# Mutating a nanobody against a Comamonas DUF1902 protein

The target was a DUF1902 domain-containing protein from Comamonas, or possibly one domain of it: MFNGYRVGWPLWKTVARTGAPIRFRVLVHFDEESKTLWADSPDIDGLVVSGNNMDELRAAALSSANDLLDLELNTHKIHAQPDLGIDNNCVHA

The starting binder was a 115-residue nanobody: QVQLQESGGGLVQPGGSLRLSCAASGSISSLRMMGWYRQPPGKQREWVATILSVGIKTYADSVKGRFAISRDNAKNTVYLQMNDLKPEDTAVYYCNALLGRRNSWGQGTQVTVSS

Folding the sequences together gives this model.
Amino acid sequence: MFNGYRVGWPLWKTVARTGAPIRFRVLVHFDEESKTLWADSPDIDGLVVSGNNMDELRAAALSSANDLLDLELNTHKIHAQPDLGIDNNCVHA
Amino acid sequence: QVQLQESGGGLVQPGGSLRLSCAASGSISSLRMMGWYRQPPGKQREWVATILSVGIKTYADSVKGRFAISRDNAKNTVYLQMNDLKPEDTAVYYCNALLGRRNSWGQGTQVTVSS
Repeated sequence: MFNGYRVGWPLWKTVARTGAPIRFRVLVHFDEESKTLWADSPDIDGLVVSGNNMDELRAAALSSANDLLDLELNTHKIHAQPDLGIDNNCVHA
Repeated sequence: QVQLQESGGGLVQPGGSLRLSCAASGSISSLRMMGWYRQPPGKQREWVATILSVGIKTYADSVKGRFAISRDNAKNTVYLQMNDLKPEDTAVYYCNALLGRRNSWGQGTQVTVSS
């Protein structure tokens, strides 16, 4: 099973603190008025990122998620993995 | 209903520095992030930097190491320190704020980098 454990699953904080990979969903949004991209996460509260393309959004989401979870869990071992999608039924970007 | 006002733009020589400010006022209870975008002449608006309420920052690759975003939560103001400016940094710079799922935008401030 390559899917890994997800943020929000039972005991996800314990899994995350071990340094094991932990997945989180990233929902990509397009602001039609400004023609800009942004993304947030149903799994990580406070995660919001911007970017000029999908690769930049993925990188920003990864960086911000690691920082947010490091702060929340008071550790430096977080290994987050973003799953980008358009809605809650995400597919890989 | 949030109002955003940018300031600090101007004309500067290559290699120079500028500091942009953006003050937010009005209803900010659902503020999730603030940031800076820019629109170069004849191009689409592009993202520059973002700062979360908790202070986590992200940057576009083209500005990493030269630009620094910061915020003063007491004043609801974000700053963009722009160093080592290049002609390709010439653009109208827009402050934005995300409240809930709605982006709000300022009117923009012109930055011109010319020798």

The site combined strands and a helix. The target's strands offered Trp38 and Val48 as hydrophobic surfaces among the polar Thr36, Asp40 and Ser50, while the helical part ran from Glu56 to Leu68. The nanobody met them with its three CDR loops and several framework residues, numbered here sequentially along the chain.

Every structure and every change in binding below came from a prediction model, and none was measured in the lab. Each variant was built on the running best and compared with it.

## Methionine 33 to tyrosine

The binder's Met33, in CDR1, rested against the target's Val48. Tyrosine left predicted binding about the same, and the starting design remained the running best. The ring kept that contact and its hydroxyl hydrogen-bonded to the target's Ser50, but a new hydrogen bond may only repay the cost of displacing water.

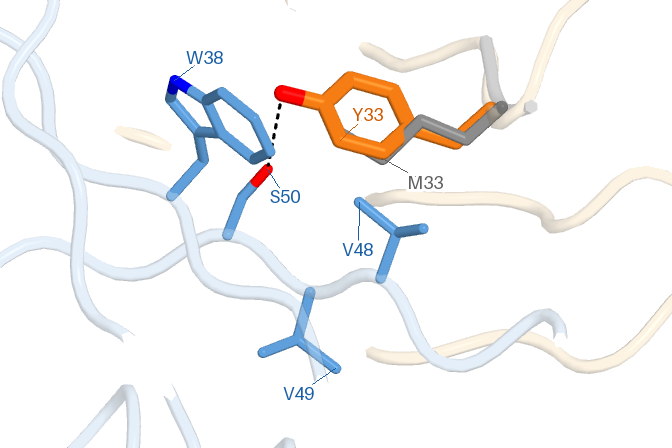
Methionine 33 to tyrosine near Val48 and Ser50, with the old side chain gray, the new one orange and target residues blue. Throughout, dashed lines are the polar contacts of just the one model drawn; some don't hold up in repeat predictions, and the text doesn't count them.

## Arginine 32 to tyrosine

Next door, Arg32 formed a salt bridge with the target's Asp40 and lay against its Val48. The calculation disfavored tyrosine, which found no lasting contact. The binder's Arg101 took over the bridge and its Thr58 reached the target's Ala60, but its Asp61 came near the target's like-charged Glu56. The substitute bridge apparently did not make up for these changes.

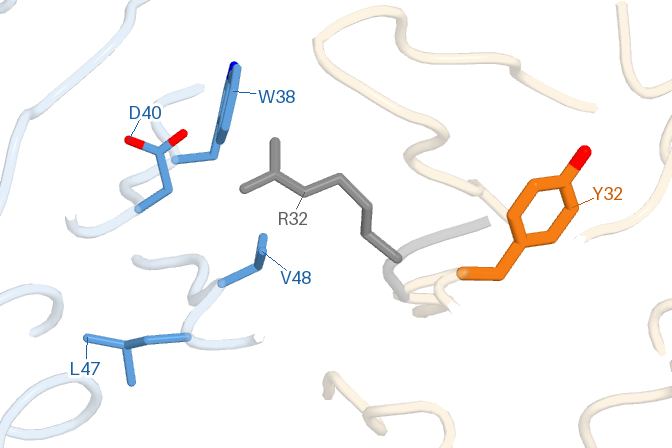
Arginine 32 to tyrosine, with the target's Trp38, Asp40 and Val48.

## Arginine 32 to leucine

Leucine offered a purely hydrophobic replacement for the same bridging arginine. It was predicted to weaken binding. The nanobody docked differently and Leu32 had no stable partner, suggesting that arginine's charge and reach had helped set the orientation.

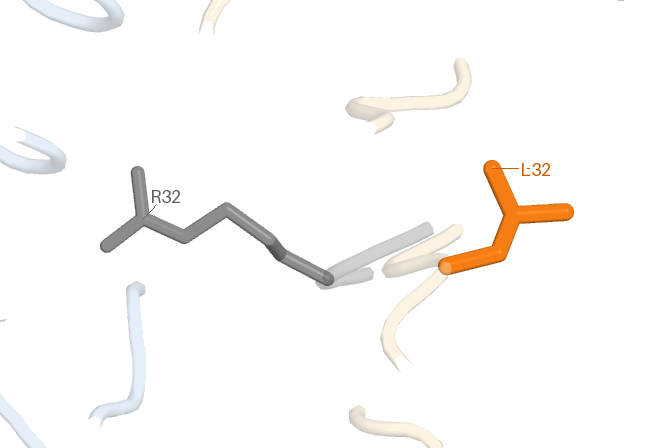
Arginine 32 to leucine, with the old binder overlaid on the new pose and no target residue in range.

## Leucine 98 to glutamine

In CDR3, Leu98 touched both Trp38 and Val48 of the target. Predicted binding was weaker with glutamine, which kept only the Trp38 contact. A polar amide was probably a poor match for this hydrophobic patch.

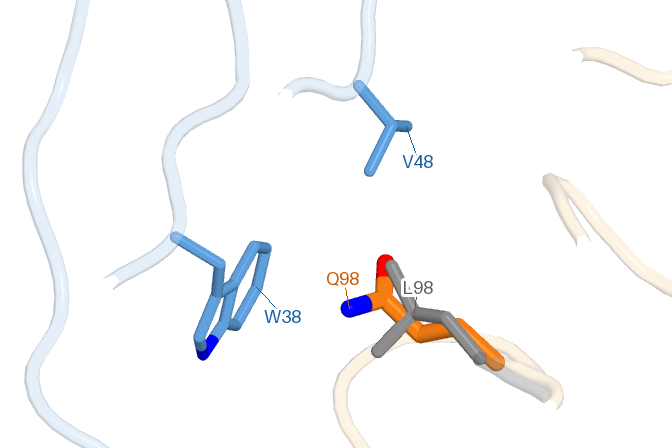
Leucine 98 to glutamine beside the target's Trp38 and Val48.

## Leucine 52 to valine

Leu52, in CDR2, spanned the target's strand and helix, touching Val48 and Leu68. Valine was predicted to weaken binding greatly, and the model could no longer place the nanobody with confidence. Valine is shorter and branches closer to the backbone, and either difference may have spoiled the fit.

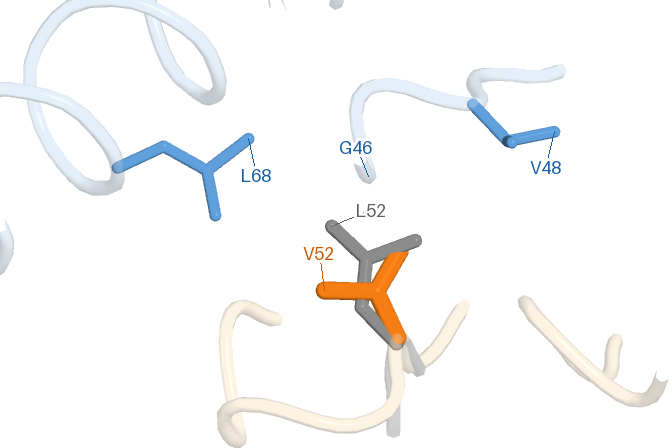
Leucine 52 to valine, set on the earlier pose near the target's Gly46, Val48 and Leu68.

## Threonine 50 to isoleucine, isoleucine 56 to valine, leucine 98 to proline

The binder's Thr50, in CDR2, grazed the target's Ser50. Ile56, in the same loop, lay along the target's helix at Ser64, Asp67, Leu68 and Leu71, while Leu98 covered the hydrophobic patch. The triple variant was far less likely to bind, by the model, and had no reliable placement. Proline may have distorted CDR3, but the three effects could not be separated.

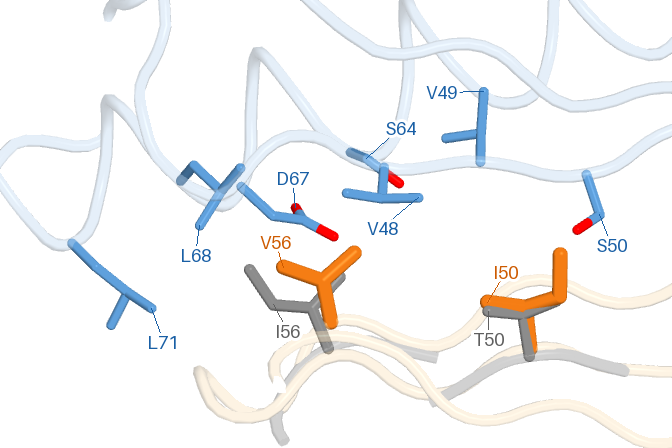
Isoleucine 56 to valine and threonine 50 to isoleucine, set on the earlier pose near the target's Ser50, Ser64 and Leu68.

## Arginine 32 to histidine

Histidine was another substitute for the arginine paired with the target's Asp40. The calculation disfavored it. The binder shifted, leaving His32 without a consistent contact. Being shorter and mostly uncharged at neutral pH, histidine probably could not supply the positive charge that tyrosine and leucine also lacked.

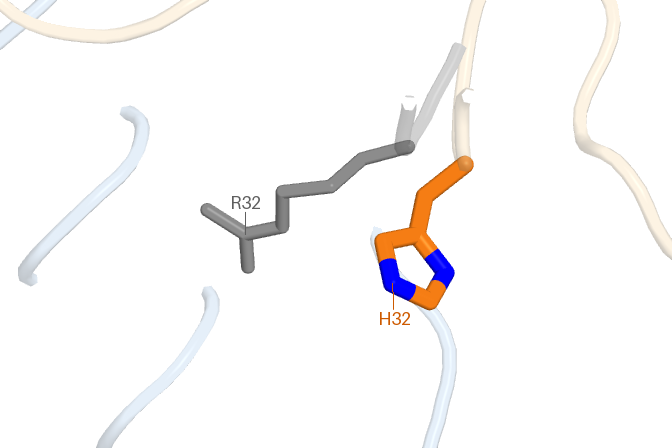
Arginine 32 to histidine, with the old binder overlaid on the new pose and no target residue in range.

## Arginine 101 to tyrosine

Arg101, in CDR3, leaned on the target's Trp38. With tyrosine, predicted binding hardly changed, and the mutation was not kept. The nanobody nevertheless adopted another pose, with Tyr101 against the target's Glu56, Ala59 and Ala60 and a backbone hydrogen bond to its Ser63. The tie therefore said little about tyrosine in the original spot.

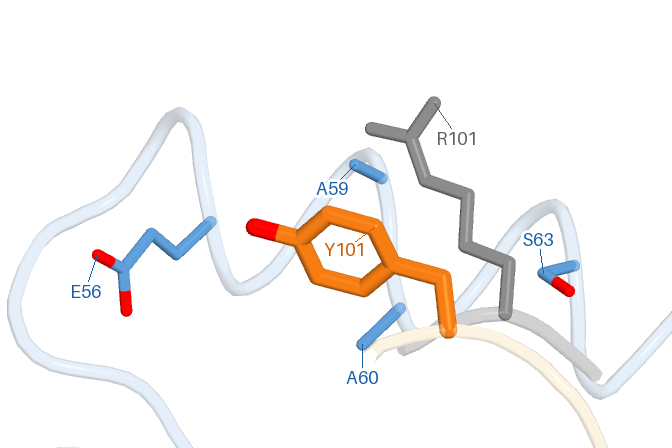
Arginine 101 to tyrosine near the target's Glu56, Ala60 and Ser63, with the old binder overlaid on the new pose.

## Threonine 58 to asparagine

Thr58, in CDR2, only brushed Ala60 and Ser64 on the target's helix. Asparagine was predicted to strengthen binding, and this variant became the running best. Asn58 settled against Ala60 and hydrogen-bonded to Ser64, probably because its amide reached farther than threonine's hydroxyl. Elsewhere, the binder's Met33 gained the target's Val49, and its Leu52 lost the target's Leu68.

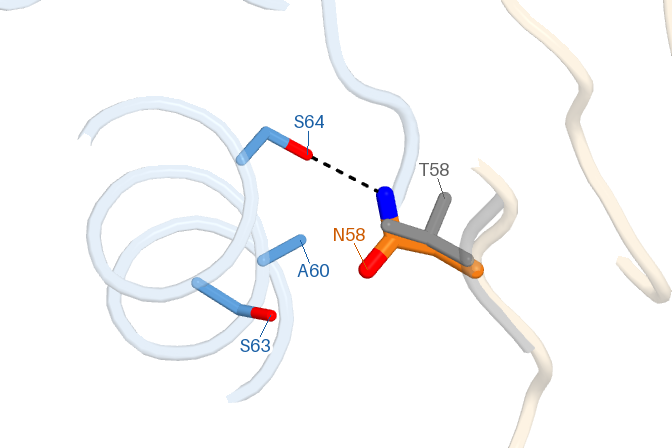
Threonine 58 to asparagine, with the target's Ala60, Ser63 and Ser64.

## Leucine 52 to isoleucine

The binder's Leu52 now touched just the target's Val48. Its isomer gave weaker predicted binding. Ile52 reached both Val48 and Val49, but in a changed pose. Since isoleucine and valine both branch at the beta carbon, shape seemed to matter here beyond hydrophobicity.

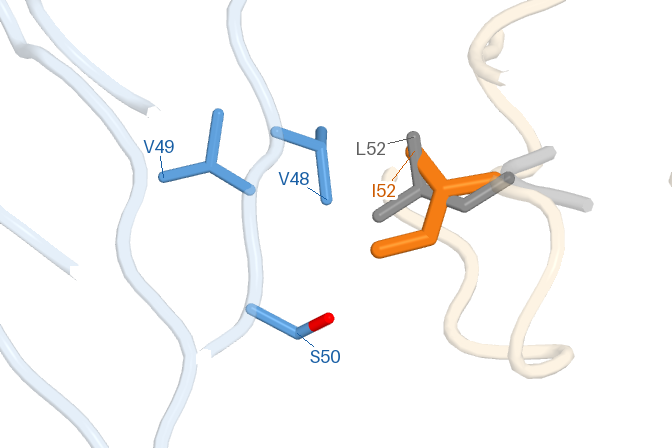
Leucine 52 to isoleucine near the target's Val48 and Val49, with the old binder overlaid on the new pose.

## Isoleucine 56 to tyrosine

The binder's Ile56 sat against Ser64, Asp67 and Leu68 of the target. Tyrosine made the nanobody less likely to bind, by the model. It hydrogen-bonded to the target's Ser63 and the backbone of Ser64, and kept Asp67, but left Leu68 to the binder's Val54. Asn58 lost both its helix contacts and Met33 lost the target's Val49, so the bulky ring may have gained its bonds at other residues' expense.

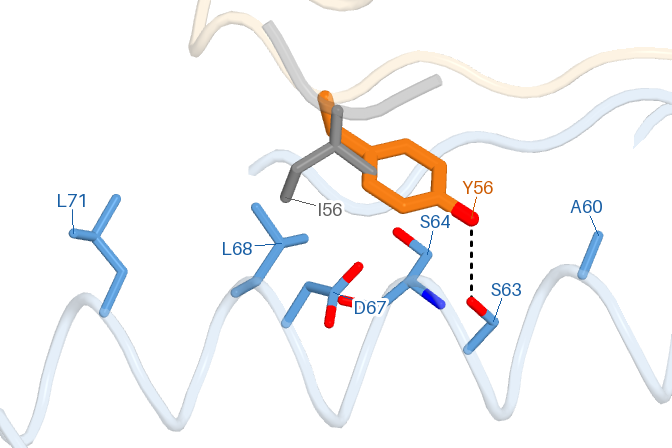
Isoleucine 56 to tyrosine, with the target's Ser63, Ser64, Asp67 and Leu68.

## Leucine 98 to isoleucine

This mutation moved one methyl group in the side chain covering the target's Trp38 and Val48. Predicted binding was much weaker, and no dependable pose emerged. Even polar glutamine had cost less in its own comparison, hinting that this position tolerated beta branching poorly.

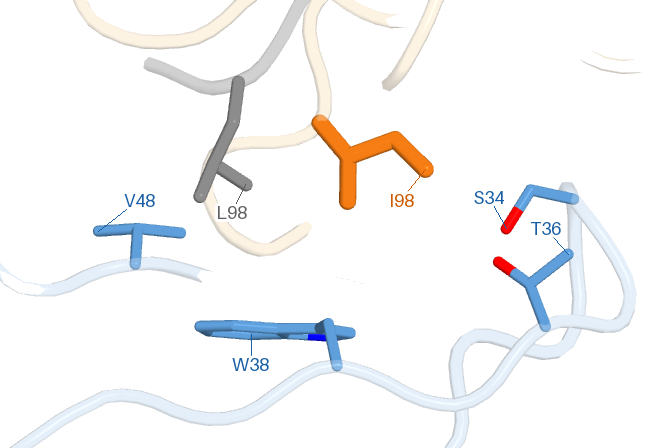
Leucine 98 to isoleucine, with the target's Thr36, Trp38 and Val48.

## Isoleucine 56 to alanine, leucine 98 to alanine, arginine 101 to serine

Ile56 met the target's helix and Leu98 its hydrophobic patch. In the running best, Arg101 touched the target's Trp38, hydrogen-bonded to its His29 and formed a salt bridge with its Asp87. Shrinking all three was strongly disfavored by the calculation, which found no convincing complex. Too much contact surface was probably removed, though no single mutation could be blamed.

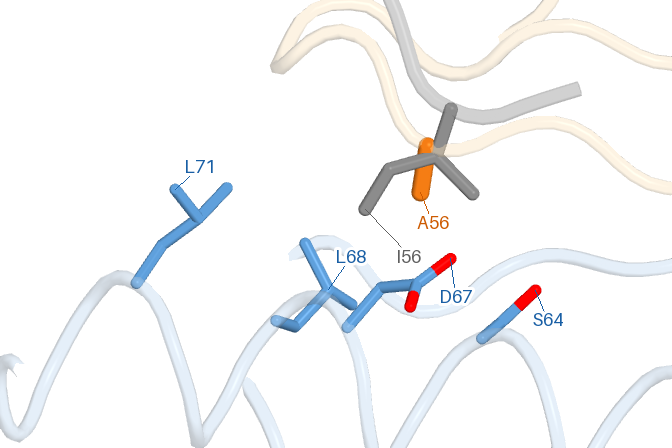
Isoleucine 56 to alanine, with the target's Ser64, Asp67 and Leu68.

## Threonine 50 to aspartate, leucine 98 to phenylalanine, arginine 101 to tyrosine

The binder's Thr50 skimmed the target's Ser50, while Leu98 and Arg101 shared the target's Trp38. Predicted binding stayed level, so the running best stood. Phe98 preserved leucine's contacts with Trp38 and Val48, Asp50 remained marginal, and Tyr101 had no steady partner.

The binder's Asp61 gained a backbone hydrogen bond to the target's Glu56, but its Arg32 and Leu52 lost their contacts, including the salt bridge. The contacts did not explain the tie, though phenylalanine appeared tolerable in this combination.

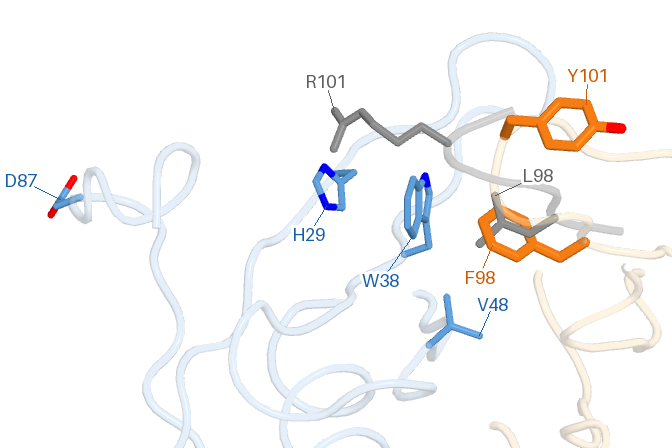
Leucine 98 to phenylalanine and arginine 101 to tyrosine, with the target's His29, Trp38, Val48 and Asp87.

## Arginine 32 to serine, isoleucine 56 to threonine, asparagine 58 to arginine

Arg32 held the bridge to the target's Asp40, while Ile56 and Asn58 gripped its helix. Together the mutations were predicted to weaken binding sharply. In a different pose, Arg58 met the target's Asp40 and Trp38, Ser32 made a backbone hydrogen bond to its Ser50, and Thr56 scarcely reached its Asp31. A relocated salt bridge apparently could not replace the original arrangement.

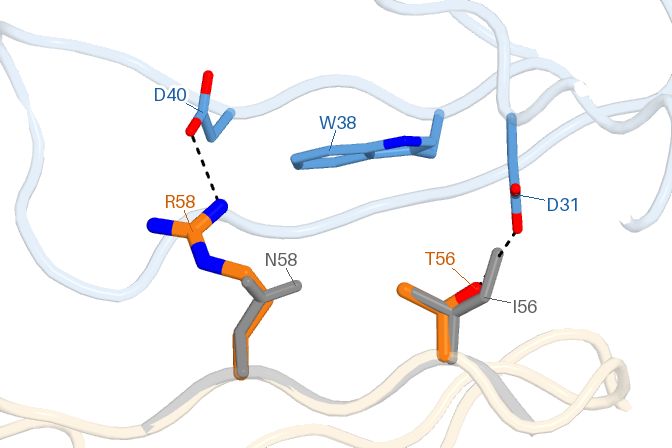
Asparagine 58 to arginine and isoleucine 56 to threonine near the target's Asp31, Trp38 and Asp40, with the old binder overlaid on the new pose.

## Threonine 50 to glutamine

The binder's Thr50 still made only glancing contact with the target's Ser50. The calculation favored glutamine, which joined Asn58 in the running best. Gln50 lay against the target's Val49 and hydrogen-bonded to the backbone of its Val48 and Ser50. A long amide suits exposed strand backbone, and this seemingly outweighed the loss of the binder's Met33 contact with Val49, its Leu52 contact with Val48 and its Tyr37 hydrogen bond to Ser50.

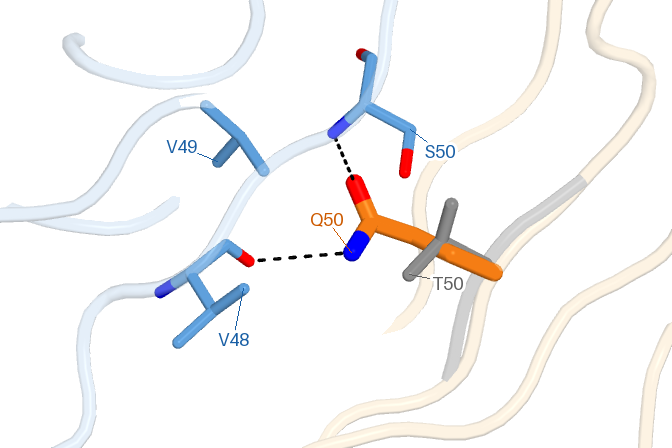
Threonine 50 to glutamine, with the target's Val48, Val49 and Ser50.

## Glutamine 50 to threonine, serine 53 to arginine, asparagine 103 to phenylalanine

This variant reverted the glutamine bonded to the target's strand. It also changed Ser53 in CDR2, which had no regular contact, and Asn103 in CDR3, which just reached the target's Asp31 and Trp38. Predicted binding was stronger, and all three mutations were carried forward.

Phe103 packed against the target's Asp31, Thr36 and Trp38, while Arg53 found no partner. Thr50 was marginal again, but Met33 and Tyr37 recovered their lost interactions. An aromatic ring against tryptophan was a plausible source of the gain, although no variant tested it alone.

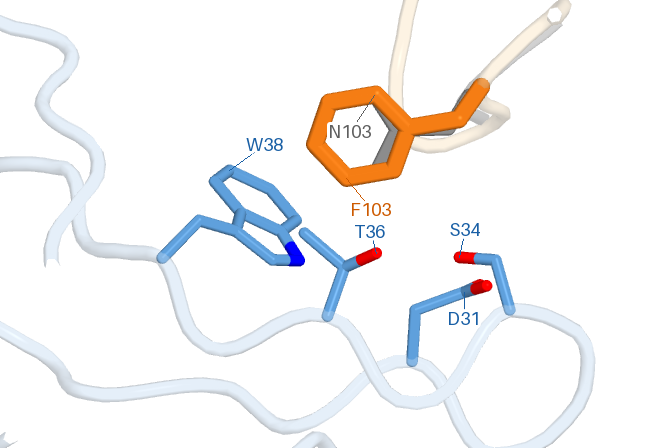
Asparagine 103 to phenylalanine, with the target's Asp31, Thr36 and Trp38.

## Leucine 99 to arginine

Leu99, in CDR3, had no lasting contact with the target. Arginine made no real difference to predicted binding and was not kept. It found no partner either, so this position probably lay outside the working interface.

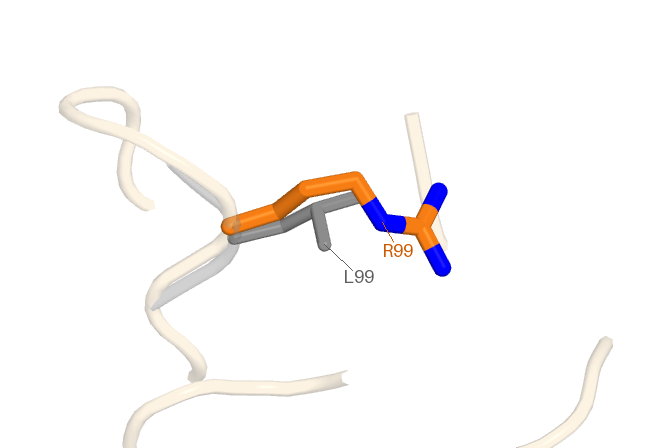
Leucine 99 to arginine, with no target residue close enough to draw.

## The final design

The best design overall carried serine 53 to arginine, threonine 58 to asparagine and asparagine 103 to phenylalanine: QVQLQESGGGLVQPGGSLRLSCAASGSISSLRMMGWYRQPPGKQREWVATILRVGIKNYADSVKGRFAISRDNAKNTVYLQMNDLKPEDTAVYYCNALLGRRFSWGQGTQVTVSS

Its predicted binding was far stronger than the starting nanobody's, and its interface was modelled with confidence.

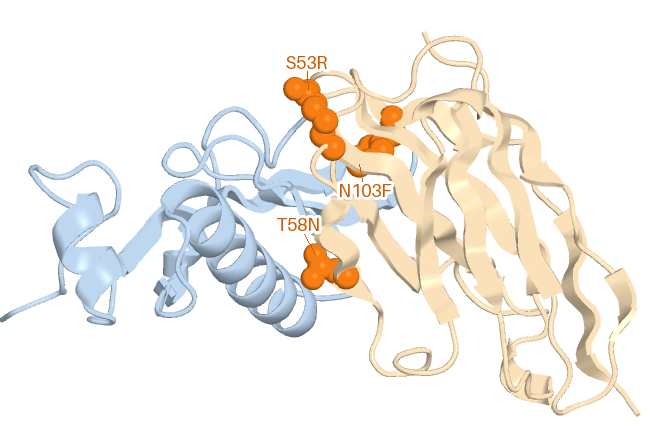
The final complex, with the target pale blue, the binder pale orange and side chains that differ from the start as orange spheres.

## What this target wants from a binder

On the strands, the predictions favored hydrophobic cover for the target's Trp38 and Val48. The binder's Leu98 and Phe103 supplied it at Trp38, helped by Arg101, while Met33 and Leu52 covered Val48. Arginine at binder position 32, paired with the target's Asp40, did better than each single replacement.

On the helix, the model preferred a compact hydrophobic isoleucine at binder position 56, against the target's Leu68, and asparagine at 58, bonded to the target's Ser64. Glutamine at binder position 50 was also favored, though the best design did without it. The framework's Tyr37, Arg45, Trp47 and Trp105 completed the interface around the target's Ser34, Thr36, Ser50 and Glu56, but were never varied.

The predictions argued against beta-branched side chains at binder positions 52 and 98, glutamine at 98, tyrosine at 56, removing the charge at 32, and shrinking several contact residues at once. New hydrogen bonds did not always help, and the favored designs kept most of the surrounding contacts in place.